Scientist: The starting design is a nanobody against a chorismate mutase from the Terrabacteria group.

Target sequence: METVKAFRGATTVDANTREAILAATRELLTEMIARNKIDPRRVISVFFTATPDLNAAFPAEAARQLGYNDWALLDSVEMAVPGSLPRCIRVLIHAYHGGPGQEVQHVYLREAKTLRPDRVAARD

Starting nanobody: EVQLVESGGGVVQPGGSLRLSCVASRILDDIDPMAWYRQTPGNQRDWLATILNSDRTGYADSVKGRFTVSRDNAKNTVYLQMNSLRPEDTALYYCRDLRNPYWGQGTLVTVSS

The two are predicted to dock like this:
Amino acid sequence: METVKAFRGATTVDANTREAILAATRELLTEMIARNKIDPRRVISVFFTATPDLNAAFPAEAARQLGYNDWALLDSVEMAVPGSLPRCIRVLIHAYHGGPGQEVQHVYLREAKTLRPDRVAARD
Amino acid sequence: EVQLVESGGGVVQPGGSLRLSCVASRILDDIDPMAWYRQTPGNQRDWLATILNSDRTGYADSVKGRFTVSRDNAKNTVYLQMNSLRPEDTALYYCRDLRNPYWGQGTLVTVSS
């Protein structure tokens, strides 16, 4: 009945500063949780990537700011592919999630909305 | 979905205190992280504090040590205790259930010299 699901999200950050990185990450996490009705106690893991131009803070700190202190969190650097979207933070959440009619909603905010075609191509 | 009603705003002098309340239309439990935000005209809403339960809270740097978030599950209420208020704390204050996308009307806090 309840199964593990994967939720993808991405956003961009206006500047490489601690405050901007954390604010953008809090916004993205909040939307991913709200749009999917994720139960924070049923989260298994959360992975963050940031493009190399974002190094003023660990995005995972935003999850702790929101009170998700028990989450298994990992920060990583996104591959520096030429031409890719700059100042981009991505999030991958694995969580128990269930019930008929509860489709996974991947979340793309700000300038990361250009990444929406990837959702159609990605099968879980 | 949860409807939230903020109250307790008012006019206070610098250095004063206020306690804001946020009453929910349904029973809240420990899976509903609740947060406070504030907004000044022409700006986005700023995150201030989050509470999942008494051991799991977080605060923005600008309010840490001055504001305390708490919840009373018996009353379906979340509180924001605001101490040492400054003129820059003047704003419309919102409570939010982080699992829901809705914003209420807020409660106005004015800190006047």
């Amino acid at each position: 009945m309840e199964t593990v699901k994967a939720f993808r999200g991405a956003t961009t950050v206006d500047a490489n500063t601690r405050e901007a990185i954390l604010a953008a990450t809090r916004e993205l996490l909040t939307e991913m949780i709200a749009r999917n009705k994720i139960d924070p106690r049923r989260v298994i893991s959360v992975f963050f990537t940031a493009t190399p131009d974002l190094n003023a803070a660990f995005p995972a700190e935003a999850a702790r700011q929101l009170g998700y202190n028990d989450w298994a969190l990992l920060d990583s650097v996104e591959m520096a592919v030429p031409g890719s979207l700059p100042r981009c933070i991505r999030v991958l959440i694995h969580a128990y999630h269930g019930g008929p009619g509860q489709e996974v909603q991947h979340v793309y905010l700000r300038e990361a909305k250009t990444l929406r075609p990837d959702r159609v191509a990605a099968r879980d | 979905e949860v409807q939230l009603v903020e109250s307790g705003g008012g006019v206070v002098q610098p250095g004063g205190s206020l306690r804001l309340s946020c009453v929910a239309s349904r029973i809240l439990d420990d899976i509903d992280p609740m947060a406070w935000y504030r907004q000044t005209p022409g700006n986005q809403r700023d995150w201030l504090a989050t509470i999942l339960n008494s051991d799991r809270t977080g605060y923005a740097d600008s309010v840490k040590g001055r504001f305390t978030v708490s919840r009373d599950n018996a009353k379906n209420t979340v509180y924001l205790q605001m101490n040492s208020l400054r003129p820059e704390d003047t704003a419309l204050y919102y409570c939010r259930d982080l699992r829901n996308p809705y914003w209420g009307q807020g409660t106005l806090v004015t800190v006047s010299s």

Numbering runs sequentially along each chain, without an antibody scheme. How does the binder sit?

Colleague: It lies across target helices and their adjoining loops. In CDR1, I31 rests on target D39 and R41, and P33 on P40 and Y68. Framework W47 covers target R26, Q65 and L66. In CDR2, T50 meets target L66 and R56 forms a salt bridge with D70. In CDR3, R96 pairs with target E31, L98 touches T30, R99 lies on I33 and hydrogen-bonds to K37 and I38, and N100 bonds to K37. All structures and effects here come from comparing computed models, not from measurements.

Scientist: Does G58Y compromise predicted binding relative to the starting design?

Colleague: Yes, severely. Binder G58, in CDR2, only grazes target Q65, and with tyrosine the binder has no reliable placement. Perhaps there is little room for a side chain there.

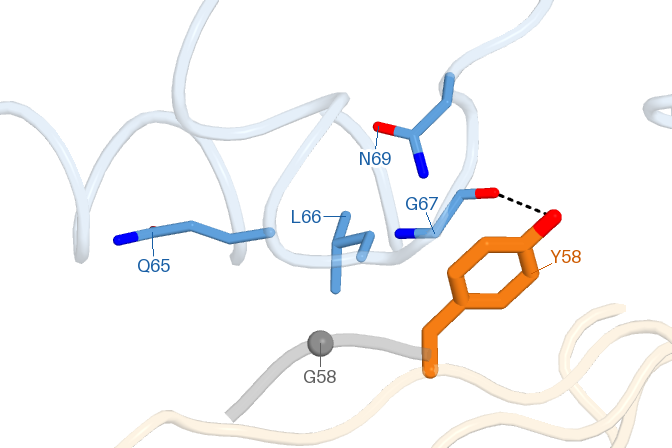
G58Y near target Q65, L66, G67 and N69, with the old side chain gray, the new one orange and target residues blue. In every panel, a dashed line is a polar contact in that particular model; the text goes by what most predictions agree on, which may be fewer bonds.

Scientist: Is the G58L variant predicted to be worse at binding?

Colleague: Yes, far worse. Leucine is smaller than tyrosine, yet it also trades glycine's light touch on target Q65 for an uncertain binding mode. Crowding could explain both, as could a need for glycine's backbone freedom.

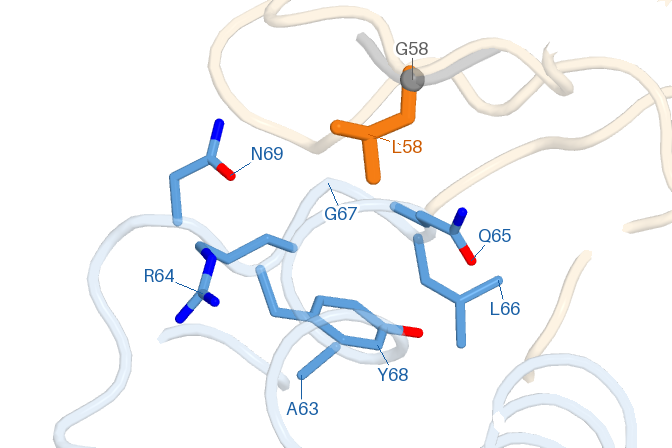
G58L overlaid on the earlier design's pose, beside the target stretch from A63 to N69.

Scientist: Is P101G expected to increase affinity for the target?

Colleague: No, little change is expected. This CDR3 proline brushes target A34 and K37, and glycine still brushes A34, so the ring seems to contribute little. The starting design remains the parent sequence.

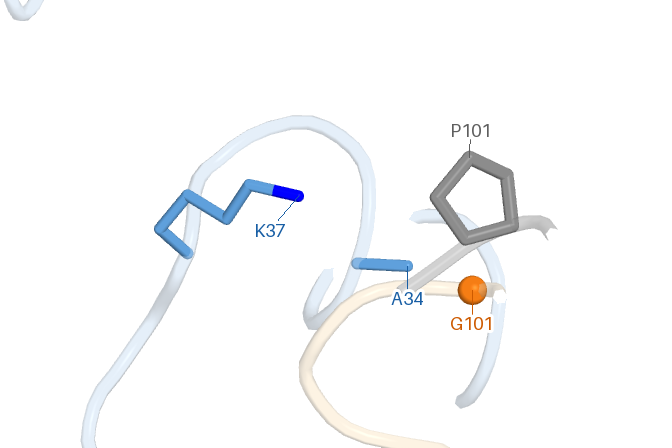
P101G with target A34 and K37.

Scientist: Does R56N compromise predicted binding?

Colleague: No, it's an improvement. The binder gives up its salt bridge to target D70, but asparagine settles against G67 and hydrogen-bonds to N69. A short amide may suit this loop better than a long, flexible arginine, whose exposed charge pair competes with water. R56N joins the parent sequence.

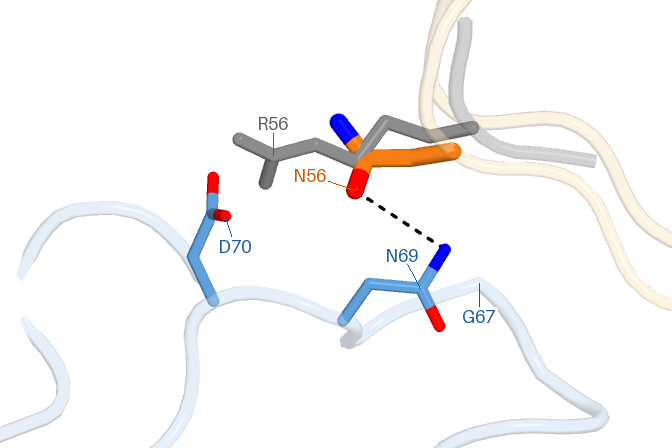
R56N with target G67, N69 and D70.

Scientist: Is the P101D variant worse than that new parent in the predictions?

Colleague: No, they're comparable. Proline now rests on target A34, whereas aspartate brings a negative charge near target E31, and binder R99 loses its backbone hydrogen bond to K37. Both look unfavorable, so the contacts don't explain the tolerance. Proline stays.

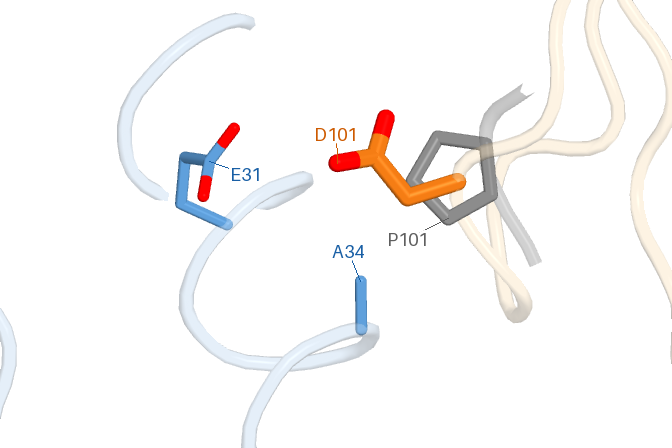
P101D with target E31 and A34.

Scientist: Is G58L/Y59H expected to increase affinity?

Colleague: No, a large decrease is expected. In the parent, G58 skims target R64 and Q65, and its neighbor Y59 skims Q65. The variant finds no convincing orientation. G58L was damaging alone, so all we learn about histidine is that it offers no rescue.

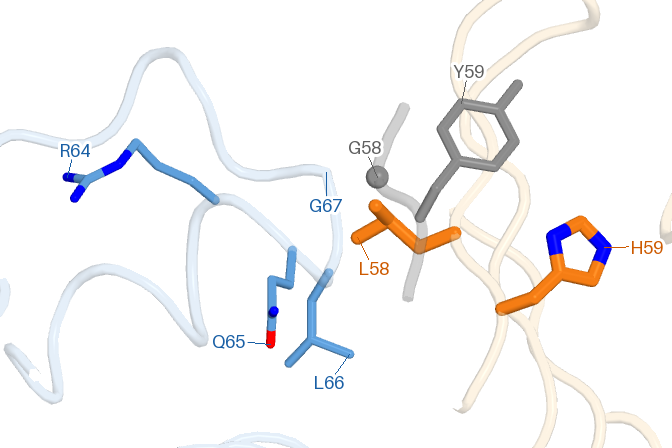
G58L/Y59H with target R64, Q65, L66 and G67.

Scientist: Does T50D/G58L compromise modelled binding?

Colleague: Yes, badly, and the complex is again too uncertain to read. Binder T50 normally lies against target L66, a hydrophobic partner ill suited to aspartate's charge. With G58L present, though, I can't assign that replacement its own cost.

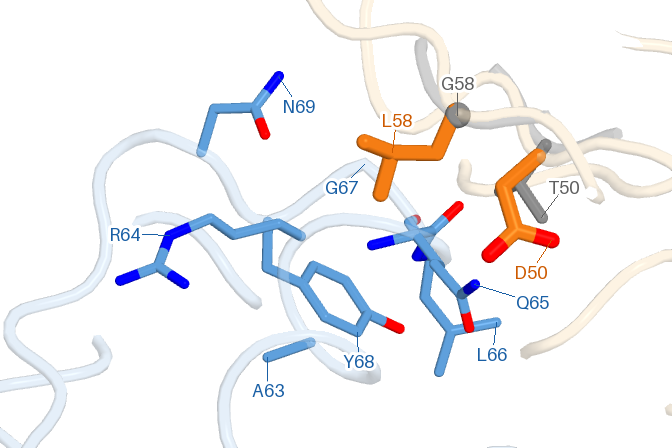
T50D/G58L overlaid on the earlier design's pose, near target Q65, L66, G67 and Y68.

Scientist: Is T50L on its own predicted to bind worse than the parent?

Colleague: Yes, much worse. Leucine might seem a natural partner for target L66, but threonine's contact gives way to no dependable arrangement at all. I infer that the compact shape of T50 matters more than added hydrophobicity.

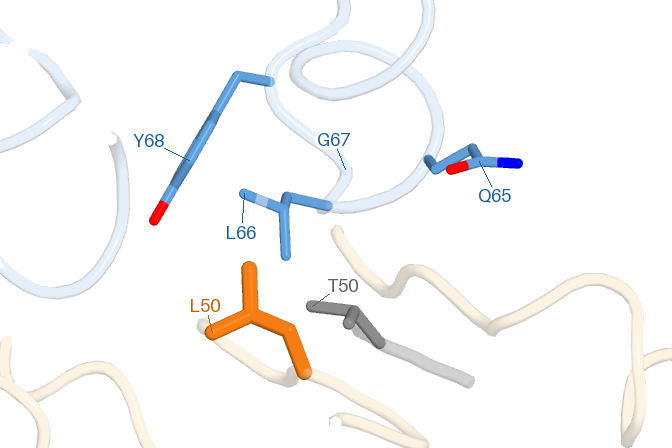
T50L with target Q65, L66, G67 and Y68.

Scientist: Is I31W/G58Y expected to raise affinity?

Colleague: No, it's expected to fall sharply. The replacements add large rings where binder I31 meets target D39 and R41 and where G58 approaches R64 and Q65, and no credible pose emerges. G58Y did that alone, leaving tryptophan's effect unknown.

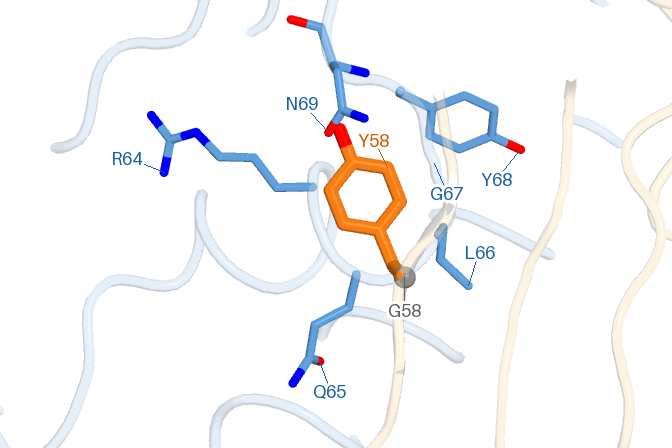
G58Y overlaid on the earlier design's pose, beside the target stretch from R64 to N69.

Scientist: Does I31L/N56R compromise predicted binding?

Colleague: Yes, it does. Leucine keeps contact with target R41 but loses D39. Arginine recovers the D70 salt bridge at the expense of G67 and N69, while binder R99 shifts its packing from target K37 to D39 and P40. This agrees with the earlier preference for N56, though I31L may share the blame.

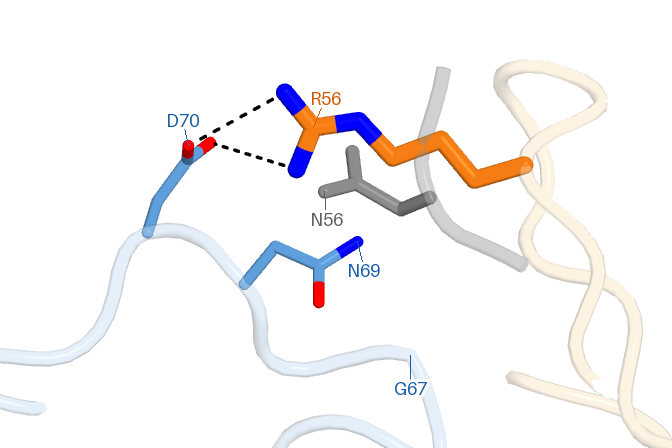
N56R with target G67, N69 and D70.

Scientist: Is the D55A/R96I variant predicted to be a weaker binder?

Colleague: No, it's about level. Binder position 55, in CDR2, just reaches target N69 with either residue. In this parent, R96 no longer pairs with target E31 and only grazes T30; isoleucine makes no lasting contact. Neither charge appears essential, and the parent is unchanged.

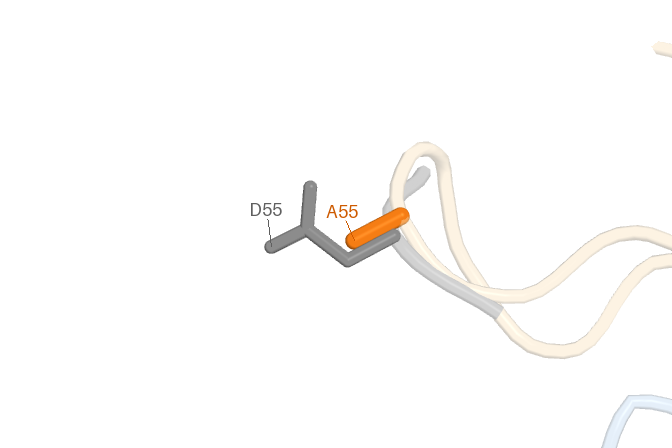
D55A, with no target residue close enough to be drawn.

Scientist: Is R99K expected to increase affinity?

Colleague: No, a decrease is expected. Lysine keeps the packing on target K37 and the hydrogen bond made by the binder's backbone. It loses arginine's contact with target I33 and its hydrogen bonds to the backbones of K37 and I38. The charge is the same, so the broad guanidinium group, with its several donors, is probably what counts.

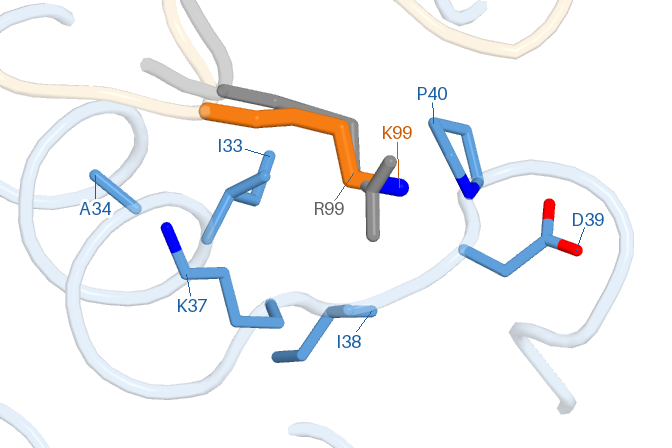
R99K with target I33, K37, I38, D39 and P40.

Scientist: Does P33W compromise binding in the model?

Colleague: Yes, it weakens it. Tryptophan retains proline's partners, target P40 and Y68, adds I33 and W71, and hydrogen-bonds to the L66 backbone. Binder L52 also gains target P40, although R99 stops packing on K37. The richer contacts don't explain the decline; possibly CDR1 needs proline's compact, rigid ring.

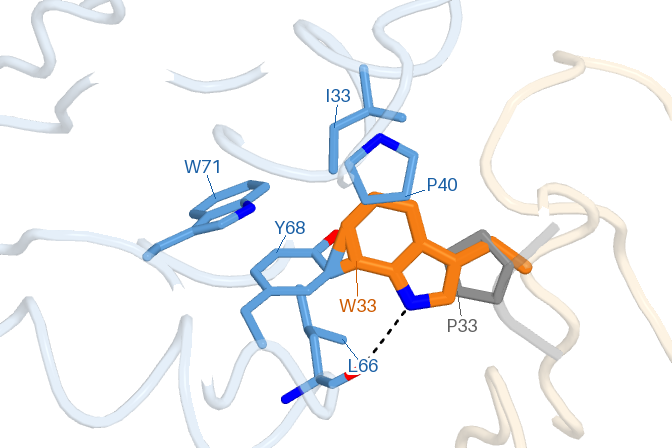
P33W with target I33, P40, L66, Y68 and W71.

Scientist: Is the P33H/D55S variant computed to be worse at binding?

Colleague: Yes, worse. Histidine lies against target Y68 and hydrogen-bonds to it and to the L66 backbone, but it loses P40, and binder I31 loses target D39. Serine, like aspartate, only brushes N69. I suspect the proline replacement, given P33W, but this pair doesn't isolate it.

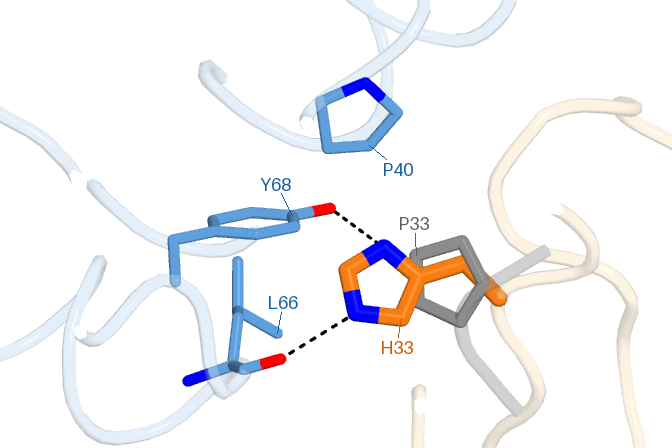
P33H with target P40, L66 and Y68.

Scientist: Is G58Y/Y59R expected to increase affinity?

Colleague: No, a steep drop is expected. Here tyrosine finds a place, against target Q65 and G67 with a hydrogen bond to N69, while arginine loses Y59's slight contact with Q65. Binder T50, L98 and R99 gain contacts, but I31 leaves target D39, P33 leaves P40, and R99 loses its backbone bond to K37. Accommodating the pair seems to disturb the far side of the interface.

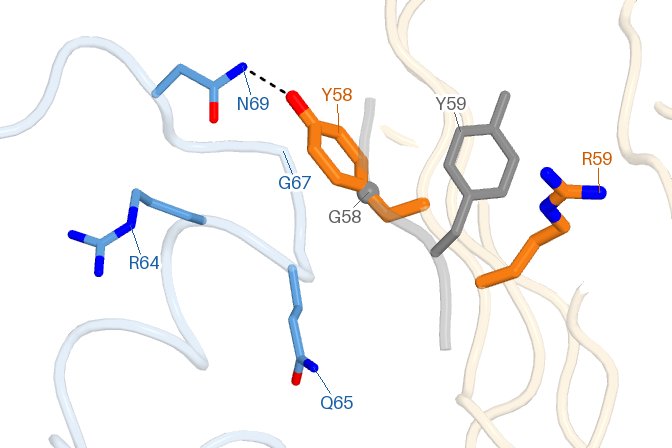
G58Y/Y59R with target R64, Q65, G67 and N69.

Scientist: Does L98Y compromise predicted binding?

Colleague: Yes, it sets it back. Tyrosine keeps leucine's contact with target T30 and extends to L66. Yet the same links vanish: binder I31 to target D39, P33 to P40, and R99's backbone to K37. The larger ring may nudge the binder away from that loop.

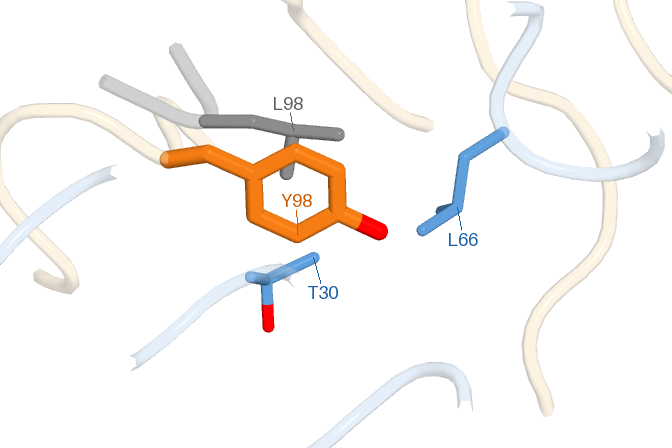
L98Y with target T30 and L66.

Scientist: Is the I31A/R96T variant predicted to be worse than the parent?

Colleague: No, it's better. Alanine only skims target D39, P40 and R41, where isoleucine pressed on D39 and R41, and threonine drops arginine's faint touch on T30. Meanwhile binder L52 gains target P40, and R99 gains packing on I38 and D39. Smaller side chains may let their neighbors seat better, but neither replacement can take sole credit. Both enter the parent sequence.

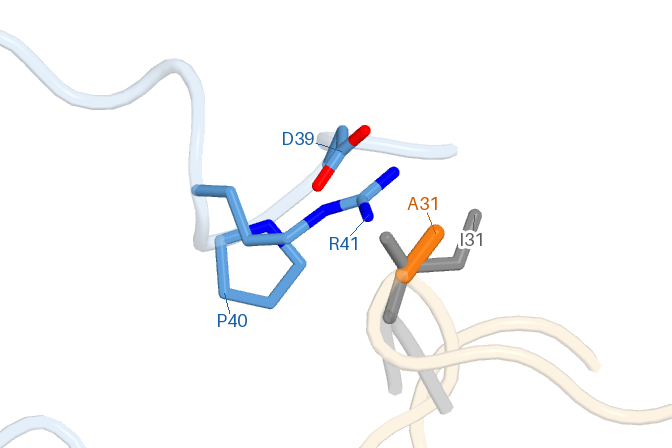
I31A with target D39, P40 and R41.

Scientist: Is N100W expected to increase affinity over that parent?

Colleague: No, it's expected to lower it. Binder N100 hydrogen-bonds to target K37, whereas tryptophan merely leans against it. The polar interaction is apparently worth more than the extra surface.

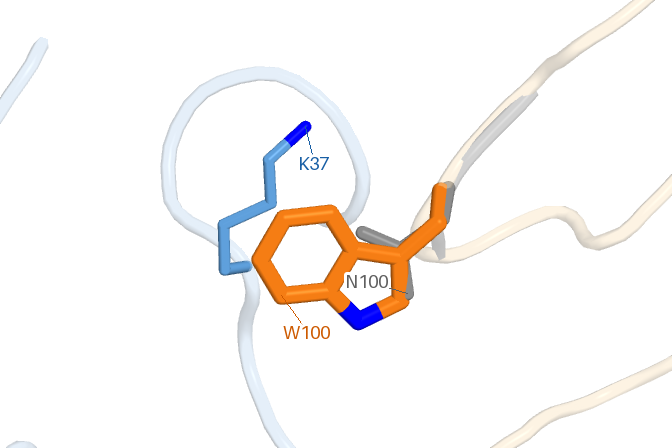
N100W with target K37.

Scientist: Does P33E/N100L compromise predicted binding?

Colleague: Yes, drastically, with no trustworthy pose. Glutamate puts a charge where proline met target P40 and Y68, and leucine's side chain can't hydrogen-bond to K37. Either could hurt, and their shares can't be separated.

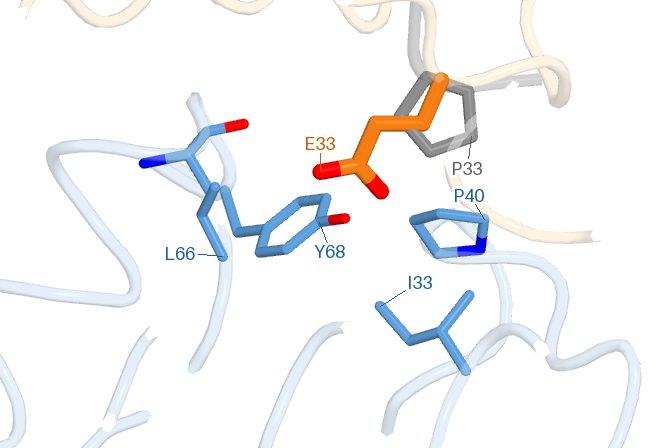
P33E overlaid on the earlier design's pose, with target I33, P40, L66 and Y68.

Scientist: Which design comes out best overall?

Colleague: I31A/R56N/R96T. It is predicted to bind far better than the start, with a moderately confident interface.

Final sequence: EVQLVESGGGVVQPGGSLRLSCVASRILDDADPMAWYRQTPGNQRDWLATILNSDNTGYADSVKGRFTVSRDNAKNTVYLQMNSLRPEDTALYYCTDLRNPYWGQGTLVTVSS

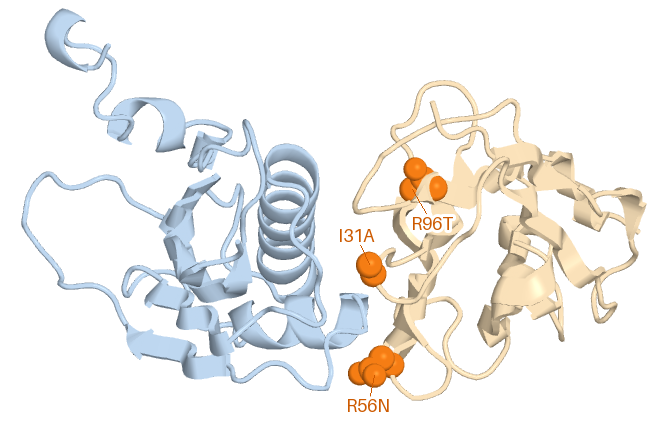
The final complex, with the target pale blue, the binder pale orange and the side chains that differ from the start as orange spheres.

Scientist: So what does this target want from a binder?

Colleague: The predictions favor a close hold on the target loop from K37 to R41. Binder R99 supplies arginine's hydrogen bonds to the K37 and I38 backbone and packs from I33 to D39, while N100 offers K37 a small polar partner. Compact binder P33 rests on target P40 and Y68, supported by L52 on P40 and D30 on R41.

Across the site, binder W47 covers target R26, Q65 and L66, with small T50 also against L66. Binder N56 is favored as a short amide, now bonding to target D70 and the N69 backbone. The backbone of binder D55 also bonds to N69, and framework D61 pairs with target R18.

The models favor keeping glycine at binder position 58 and leucine at 98, and prefer the smaller A31 and T96 as a pair, while 55 and 101 look tolerant. They argue against lysine at 99 and extra bulk at 33, 50, 58, 98 or 100, even where a larger side chain adds contacts of its own.